# Reshaping a minibinder against an RNA 2',3'-cyclic phosphodiesterase

The target is an RNA 2',3'-cyclic phosphodiesterase from a Cloacimonadota bacterium, or possibly one domain of it.

Target sequence: MTQRCFIALELPQPLMQPLMRALLGFSGIKGVNWTAGHNLHLTLLFLGDVSVERIPEVAEIVEELSNTWQPISMAARGIELFPSSHPRLIWINLEAQSQEIFAMHKELIKRIRPIVPDIDTKALKLHITLGRIKRPLPVQIERRLMETPVDTQVYEYDTINLYRSQLRPQGPHYSIIKQSILQ

The 93-residue starting binder: EKRKEKFKKIKELIKKVVKKKFKKKGIDVKIKNIEIVKDPDGNIDAIVEFILEDNGKDGVAFLDIDASRTDEDSLKIYDMDVYTEEDEEEEEE

The predicted pose of the binder on its target:
């Protein structure tokens, strides 16, 4: 018996709330499954299917590692649609102010791989998914999305969670298995 | 290598499911292209470009798929949205 899991940082509230306010102007558009604000996150490591018996061990590793890490400074850069030919994802790019987040990613892989051997070890990408496009959007709407202002100040990301992911027709549903604060 | 072979299998399953879904509606389609998009959370989407064989019109399908269980005869598609040139024209007006 397995559960689909990943590890992620939460968005800081000062970044999240104005962004969600700005996106309300698009709420009347059919064909986008918007990520709820409380579900916005930056994925650090996708674990895939994890044995239920192993989940407490993964959670303990995340908590132990979180006690050794400081909050991560990052700045948002802009909204992009991907792929460009037939966009499916709406996301924000982040720019890290240091290499620490990449070191965190590597340490998570190192500590968790013995327990979850098939984890995805691809290079970390700093994307926050805002929504999933379900139908082709008018070009004017695509342009308005990409031109939507995003707060580009540096914020600290201080909350790391272990998530369970459940696939649903309205988009993925996430629930927190374990929350830890970086200090 | 192993990941490329997995994506080949997924594309072949997508072809089967898409053709079967249209066939249930009495429509034959020719698949032009399948692009697989994986996000950092492990969600897998597919973009399928096709031609309606009865009138030659182009179409695109957006699929949300669960690739964690790709049994030999099943690919779980939990959402599929389809658009054709005819739909596009009506929607604009």
């Amino acid at each position: 018996m397995t559960q689909r899991c990943f590890i992620a940082l939460e968005l800081p509230q000062p970044l999240m709330q104005p962004l969600m306010r700005a996106l309300l102007g698009f709420s009347g558009i059919k064909g986008v499954n918007w990520t709820a604000g409380h579900n916005l996150h930056l994925t650090l490591l996708f674990l895939g299917d994890v044995s239920v018996e192993r989940i407490p061990e993964v959670a303990e590793i995340v908590e132990e590692l979180s006690n050794t890490w400081q909050p991560i400074s990052m700045a948002a850069r802009g909204i992009e649609l991907f792929p460009s030919s037939h966009p499916r994802l709406i996301w924000i790019n982040l720019e890290a102010q240091s290499q620490e987040i990449f070191a965190m990613h590597k340490e998570l892989i190192k500590r968790i791989r013995p327990i979850v051997p098939d984890i995805d070890t691809k290079a970390l990408k700093l994307h926050i998914t805002l929504g999933r496009i379900k139908r082709p959007l008018p070009v004017q709407i695509e342009r308005r999305l990409m031109e939507t202002p995003v707060d580009t100040q540096v914020y600290e990301y201080d909350t790391i969670n272990l998530y369970r992911s459940q696939l649903r027709p309205q988009g993925p549903h996430y629930s927190i298995i374990k929350q830890s604060i970086l200090q | 290598e192993k990941r490329k072979e997995k994506f080949k299998k997924i594309k072949e399953l997508i072809k089967k499911v898409v053709k079967k879904k249209f066939k249930k509606k009495g429509i034959d389609v020719k698949i032009k292209n399948i692009e697989i998009v994986k996000d950092p959370d492990g969600n897998i989407d597919a973009i399928v470009e096709f031609i309606l064989e009865d009138n030659g019109k182009d179409g695109v399908a957006f699929l949300d798929i669960d690739a964690s269980r790709t049994d030999e005869d099943s690919l779980k598609i939990y959402d599929m949205d389809v658009y054709t040139e005819e739909d596009e024209e009506e929607e604009e007006e």

The target's site combines strand residues, including R4, H41, T43, R88 and R132, with loops bearing P83, H86, K134 and P136. All structures and binding outcomes here are computed rather than measured. Substitutions always refer to the binder, and each mutant is built on and compared with the best design so far, the incumbent.

## 1. D39V+Y83D

With D39V+Y83D, predicted binding is weaker. Binder D39 forms a salt bridge with target R132, and binder Y83 rests against target R135 and P136. The mutant cannot be placed reliably; losing either the charge or the ring could be responsible.

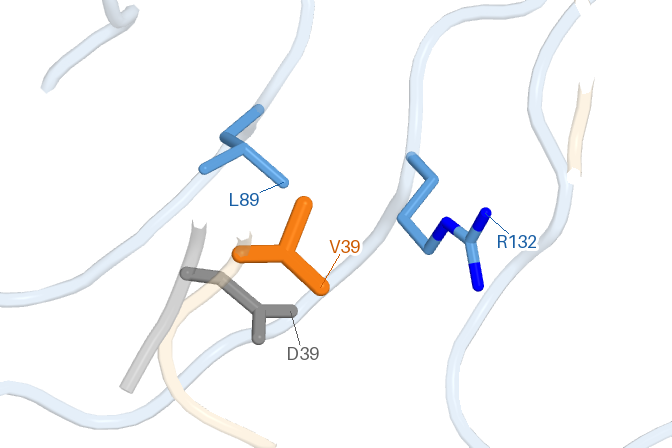
D39V beside target L89 and R132, with the old side chain gray, the new one orange and target residues blue. Dashes in these pictures mark polar contacts in a single prediction; the text counts only contacts that most of the models share.

## 2. K38E+D41E

K38E+D41E is a better predicted binder and becomes the incumbent. Binder residue 38 trades a salt bridge with target D120 for one with K122, though D120 stays close. The longer binder E41 keeps hydrogen bonds to target H41 and T43, leans against Y174 instead of bonding to it, and adds a backbone hydrogen bond with R4. Either change could help.

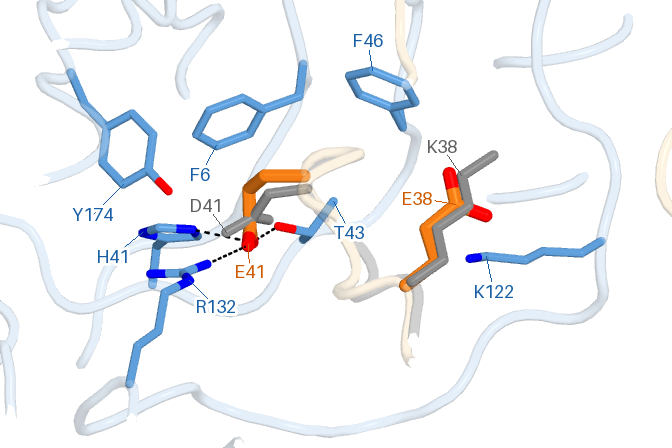
D41E and K38E with target F6, H41, T43, K122 and Y174.

## 3. D39N+I47R

D39N+I47R sends computed binding far down, leaving no dependable pose. Asparagine removes the charge facing target R132, while arginine puts a positive charge where binder I47 touches target P83, H86 and R88. Both plausibly suit this basic surface poorly.

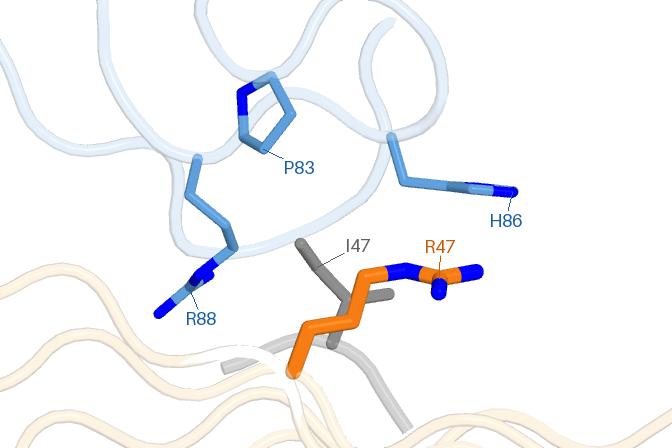
I47R beside target P83, H86 and R88.

## 4. P40A+Y83F

P40A+Y83F is superior by the score and is carried forward. Binder A40 touches target T43 just as proline does. Binder F83, lacking the hydroxyl, lies against target R135 as well as P136, so a snugger ring may contribute.

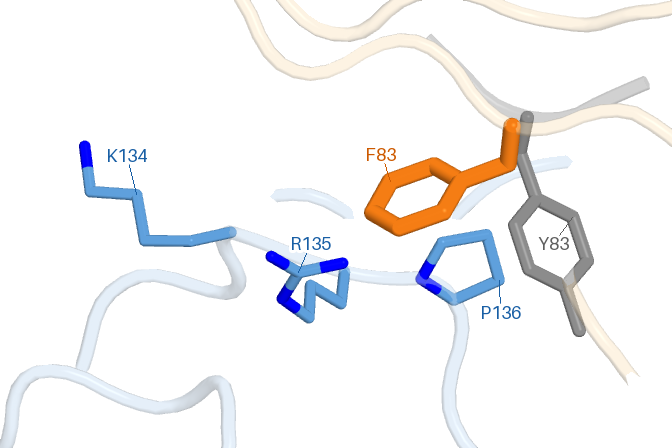
Y83F beside target K134, R135 and P136.

## 5. R3Y+E49S+V60A+D64E

Predicted binding is much weaker for R3Y+E49S+V60A+D64E. In the incumbent, binder R3 pairs with target D120, binder E49 meets target H86, binder V60 is marginal, and binder D64 bridges target R88 and K134. Without a trustworthy mutant pose, the four effects cannot be separated.

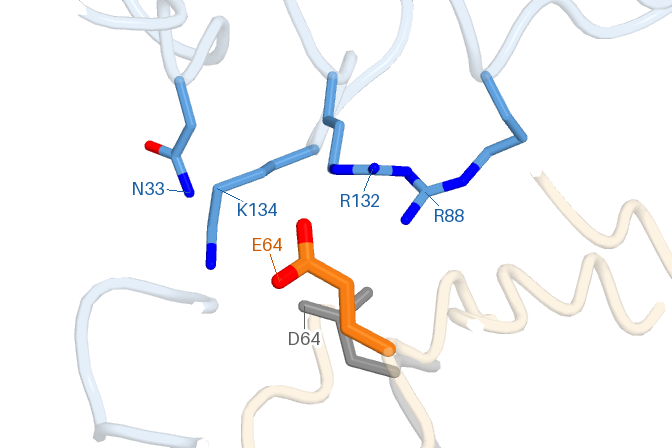
D64E with target R88, R132 and K134.

## 6. V37F+G42L

V37F+G42L is a far poorer predicted binder, and its placement is uncertain. Binder V37 nestles against target F82, P83 and L89, while binder G42 makes a backbone hydrogen bond with target R4. Both replacements add bulk where room may be scarce.

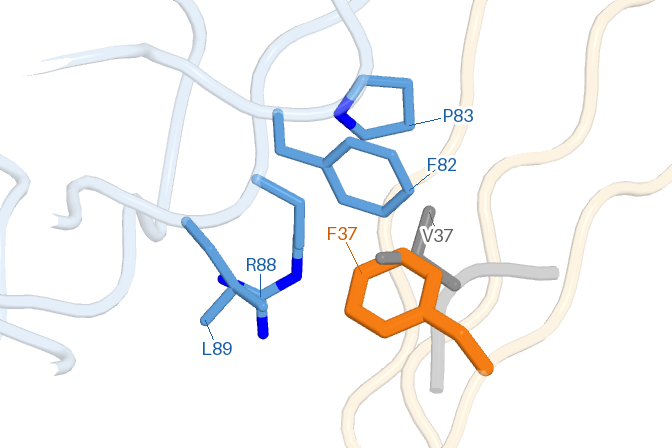
V37F among target F82, P83, R88 and L89.

## 7. E41R+T70N

Computed binding drops sharply with E41R+T70N, and no convincing complex emerges. Binder E41 hydrogen-bonds to target H41 and T43 and, in this incumbent, pairs with R132, making charge reversal the likelier culprit. Binder T70 only grazes target D49.

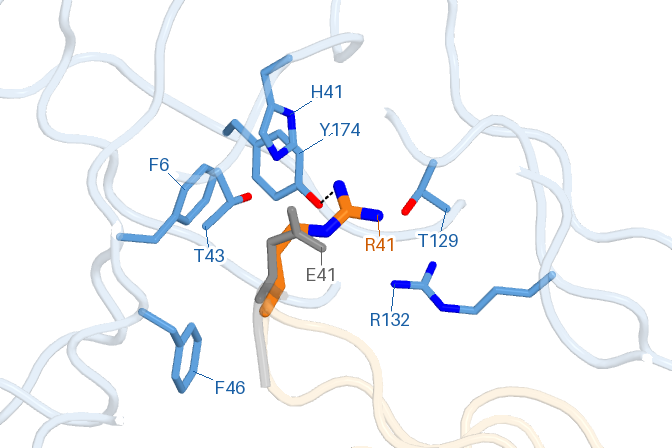
E41R with target F6, H41, T43, R132 and Y174.

## 8. R3A+E41L

R3A+E41L is greatly inferior by the score, with no reliable pose. Leucine cannot reproduce binder E41's side-chain hydrogen bonds, which suggests that filling the space is insufficient. Alanine, however, also removes binder R3's salt bridge with target D120.

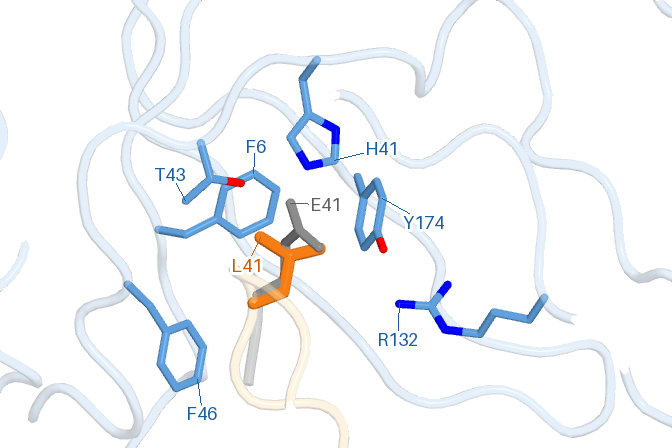
E41L with target F6, H41, T43, R132 and Y174.

## 9. K6M+Y78L

K6M+Y78L makes predicted binding stronger and takes over as incumbent. Binder residue 6 has no persistent target contact either way, and binder L78 meets target L167 as tyrosine does. Next door, binder D79 gains a salt bridge with target K134, while binder N43 loses a hydrogen bond to target R4. These contacts do not clearly explain the gain.

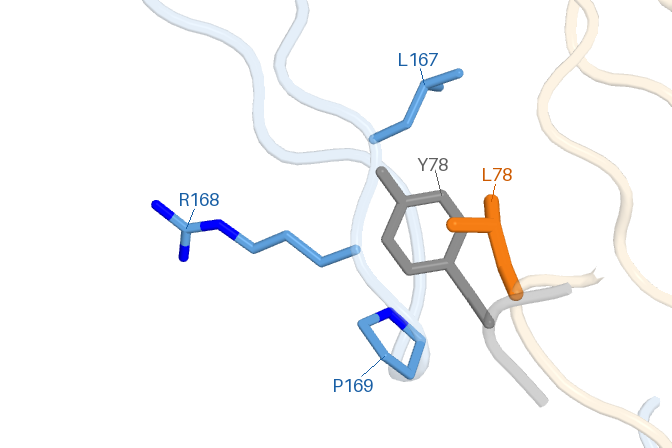
Y78L beside target L167, R168 and P169.

## 10. D39Y+D79N

For D39Y+D79N, computed binding goes down steeply. Binder Y39 lies against target L89 and R132 but cannot replace aspartate's salt bridge, and binder N79 lets go of target K134. The binder's 41–42 turn also loses contacts with target H41, R132 and R4, suggesting that the disturbance spreads.

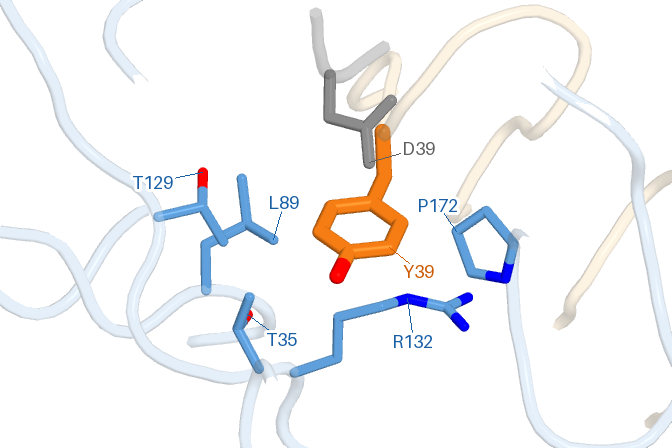
D39Y near target L89 and R132, with the old binder laid onto the new pose.

## 11. N43M+A46V+E49Y+F83I

N43M+A46V+E49Y+F83I is a much poorer predicted binder. Binder M43 reaches target L167 but forfeits asparagine's hydrogen bond to Y174, and binder I83 keeps target P136 while losing R135. Binder residues 46 and 49 retain their partners. The lost contacts may matter, but hardly explain so large a fall.

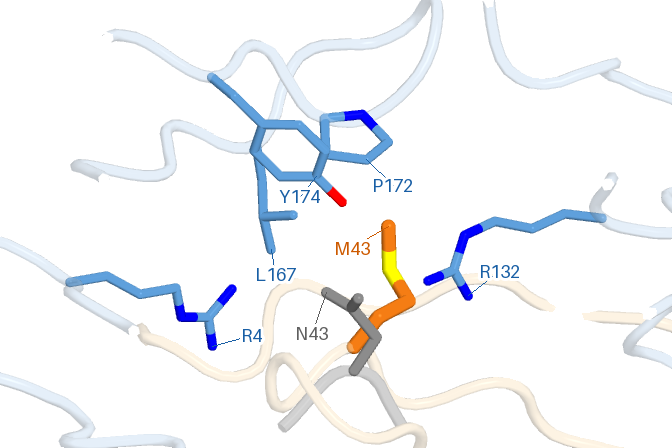
N43M with target R132, L167, P172 and Y174.

## 12. I47T+S68T

I47T+S68T leaves predicted binding about the same, so the incumbent stays. The smaller binder T47 keeps target H86 but loses P83 and R88, while binder T68 reaches target R4. New polar contacts, including binder E35 with target S85 and binder D66 with target R4, may compensate.

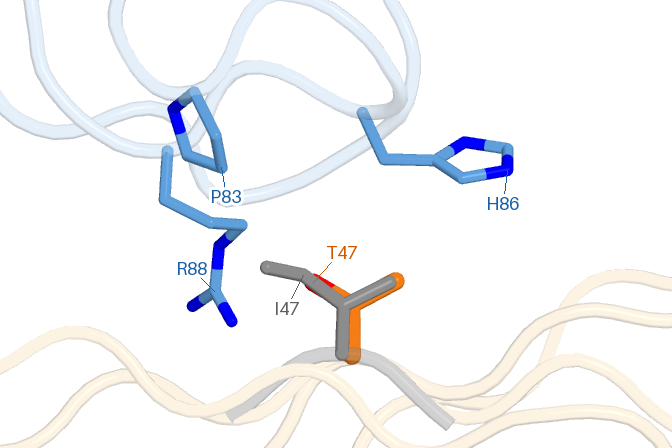
I47T beside target P83, H86 and R88.

## 13. A40L+E41Q+F62L+L78V

By the score, A40L+E41Q+F62L+L78V is far inferior, and its pose is unresolved. Glutamine neutralizes binder E41, while leucine removes binder F62's ring from a broad patch of target H86, R88 and K134–P136. Either could be costly, as could the size changes facing target T43 and L167.

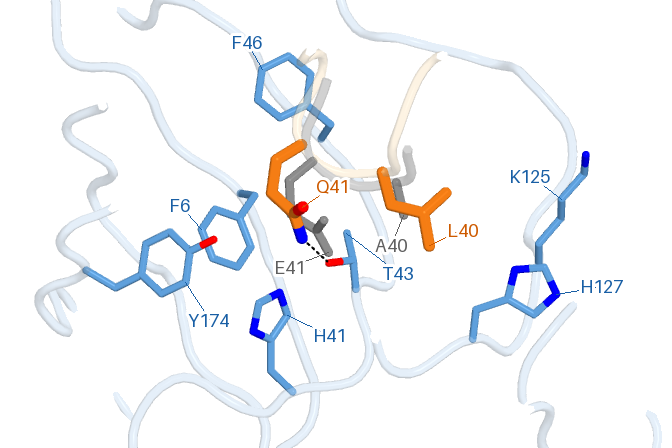
E41Q and A40L with target F6, H41, T43, H127 and Y174.

## 14. R3K+A40Q+F83Y+E91A

Computed binding goes down with R3K+A40Q+F83Y+E91A. Binder K3 preserves the salt bridge with target D120, and binder Q40 adds hydrogen bonds to target H127 and the K125 backbone. Binder residues 83 and 91, however, both lose target R135. Extra hydrogen bonds do not guarantee a better prediction.

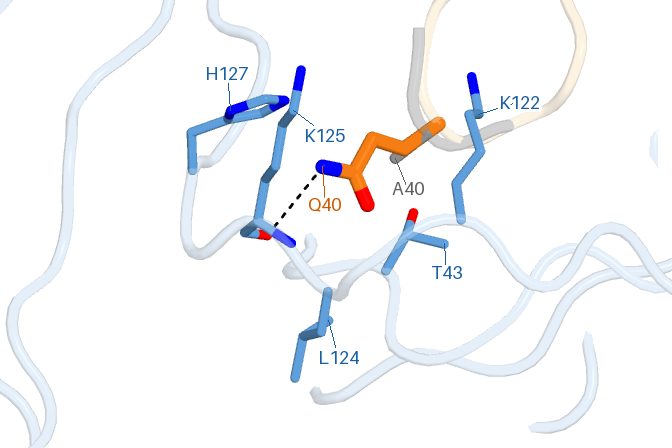
A40Q with target T43, K125 and H127.

## 15. V37A+A46S

Predicted binding is weaker with V37A+A46S. Binder A37 still touches target F82, P83 and L89, though it presumably fills the space less well. Binder S46 retains the backbone hydrogen bond with target R88. Elsewhere, binder G42 and N43 lose their hydrogen bonds to target R4 and Y174.

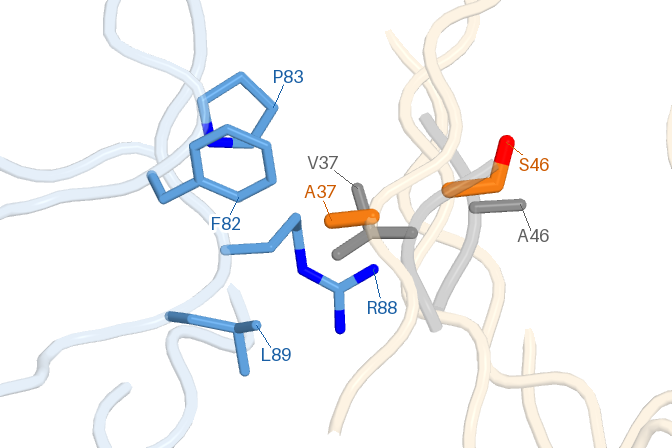
V37A and A46S with target F82, P83, R88 and L89.

## 16. R69K+D79A

R69K+D79A is about level by the score and is not adopted. Binder residue 69 loses target F46 and D120, and binder A79 gives up the salt bridge with target K134. That bridge looks dispensable, which points toward D39Y as the main problem in mutant 10.

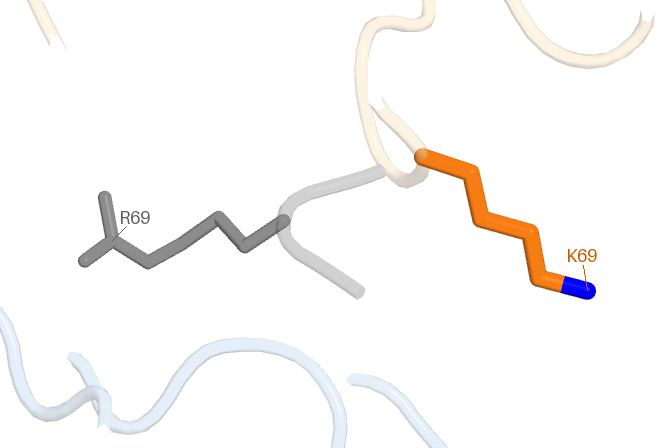
R69K with the old binder laid onto the new pose and no target residue close enough to draw.

## 17. V37I+D45F+I65V+E91A

V37I+D45F+I65V+E91A is a better predicted binder and becomes the incumbent. Binder I37 keeps target F82 and P83 and exchanges L89 for R88. Binder F45 replaces two salt bridges with packing against target R88, L89 and R132, plausibly because arginine offers a flat face to an aromatic ring. Binder V65 and A91 make no lasting target contact, and binder E41 loses its bridge to target R132. No single substitution can claim the gain.

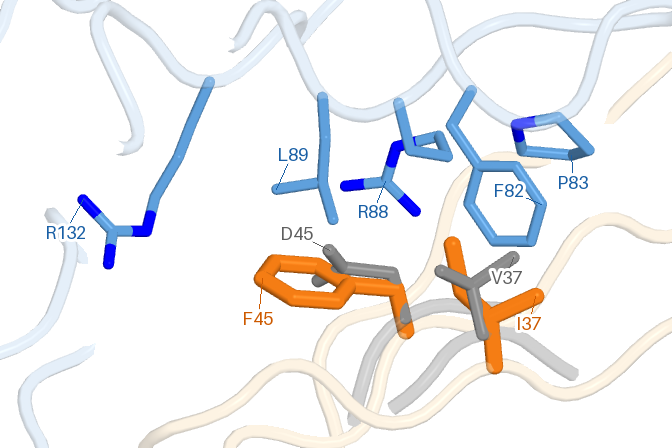
V37I and D45F among target F82, P83, R88, L89 and R132.

## What this target wants

Mutant 17 is the best overall, with a confidently modelled interface and far stronger predicted binding than the start. It carries K6M+V37I+K38E+P40A+D41E+D45F+I65V+Y78L+Y83F+E91A.

Final sequence: EKRKEMFKKIKELIKKVVKKKFKKKGIDVKIKNIEIIEDAEGNIFAIVEFILEDNGKDGVAFLDVDASRTDEDSLKILDMDVFTEEDEEEAEE

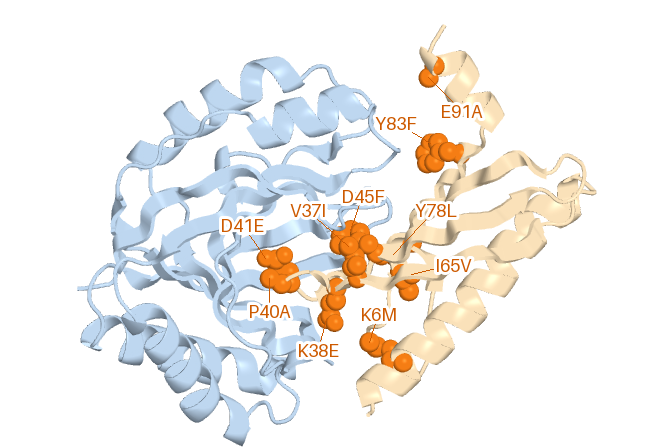
The final complex, with the target pale blue, the binder pale orange and side chains that differ from the start as orange spheres.

The predictions favor a binder hairpin with acids in particular places: D39 against target R132, and E41 hydrogen-bonded to target H41 and T43. Small binder A40 and G42 accompany them, with G42 and A46 making backbone hydrogen bonds to target R4 and R88. Binder N43 bonds to target Y174, and binder D64 pairs with target R88 and K134.

Around these polar contacts, the models favor a medium, branched side chain at binder 37 against target F82 and P83. Phenylalanine suits binder 45, over target R88, L89 and R132, and binder 62 and 83, along the target's R135–P136 loop.

The changes to avoid, by prediction, are removing the acid at binder 39 or 41, a very small or bulky residue at 37, bulk at 42, and positive charge at 47. Every mutant combines substitutions, so these preferences remain inferences.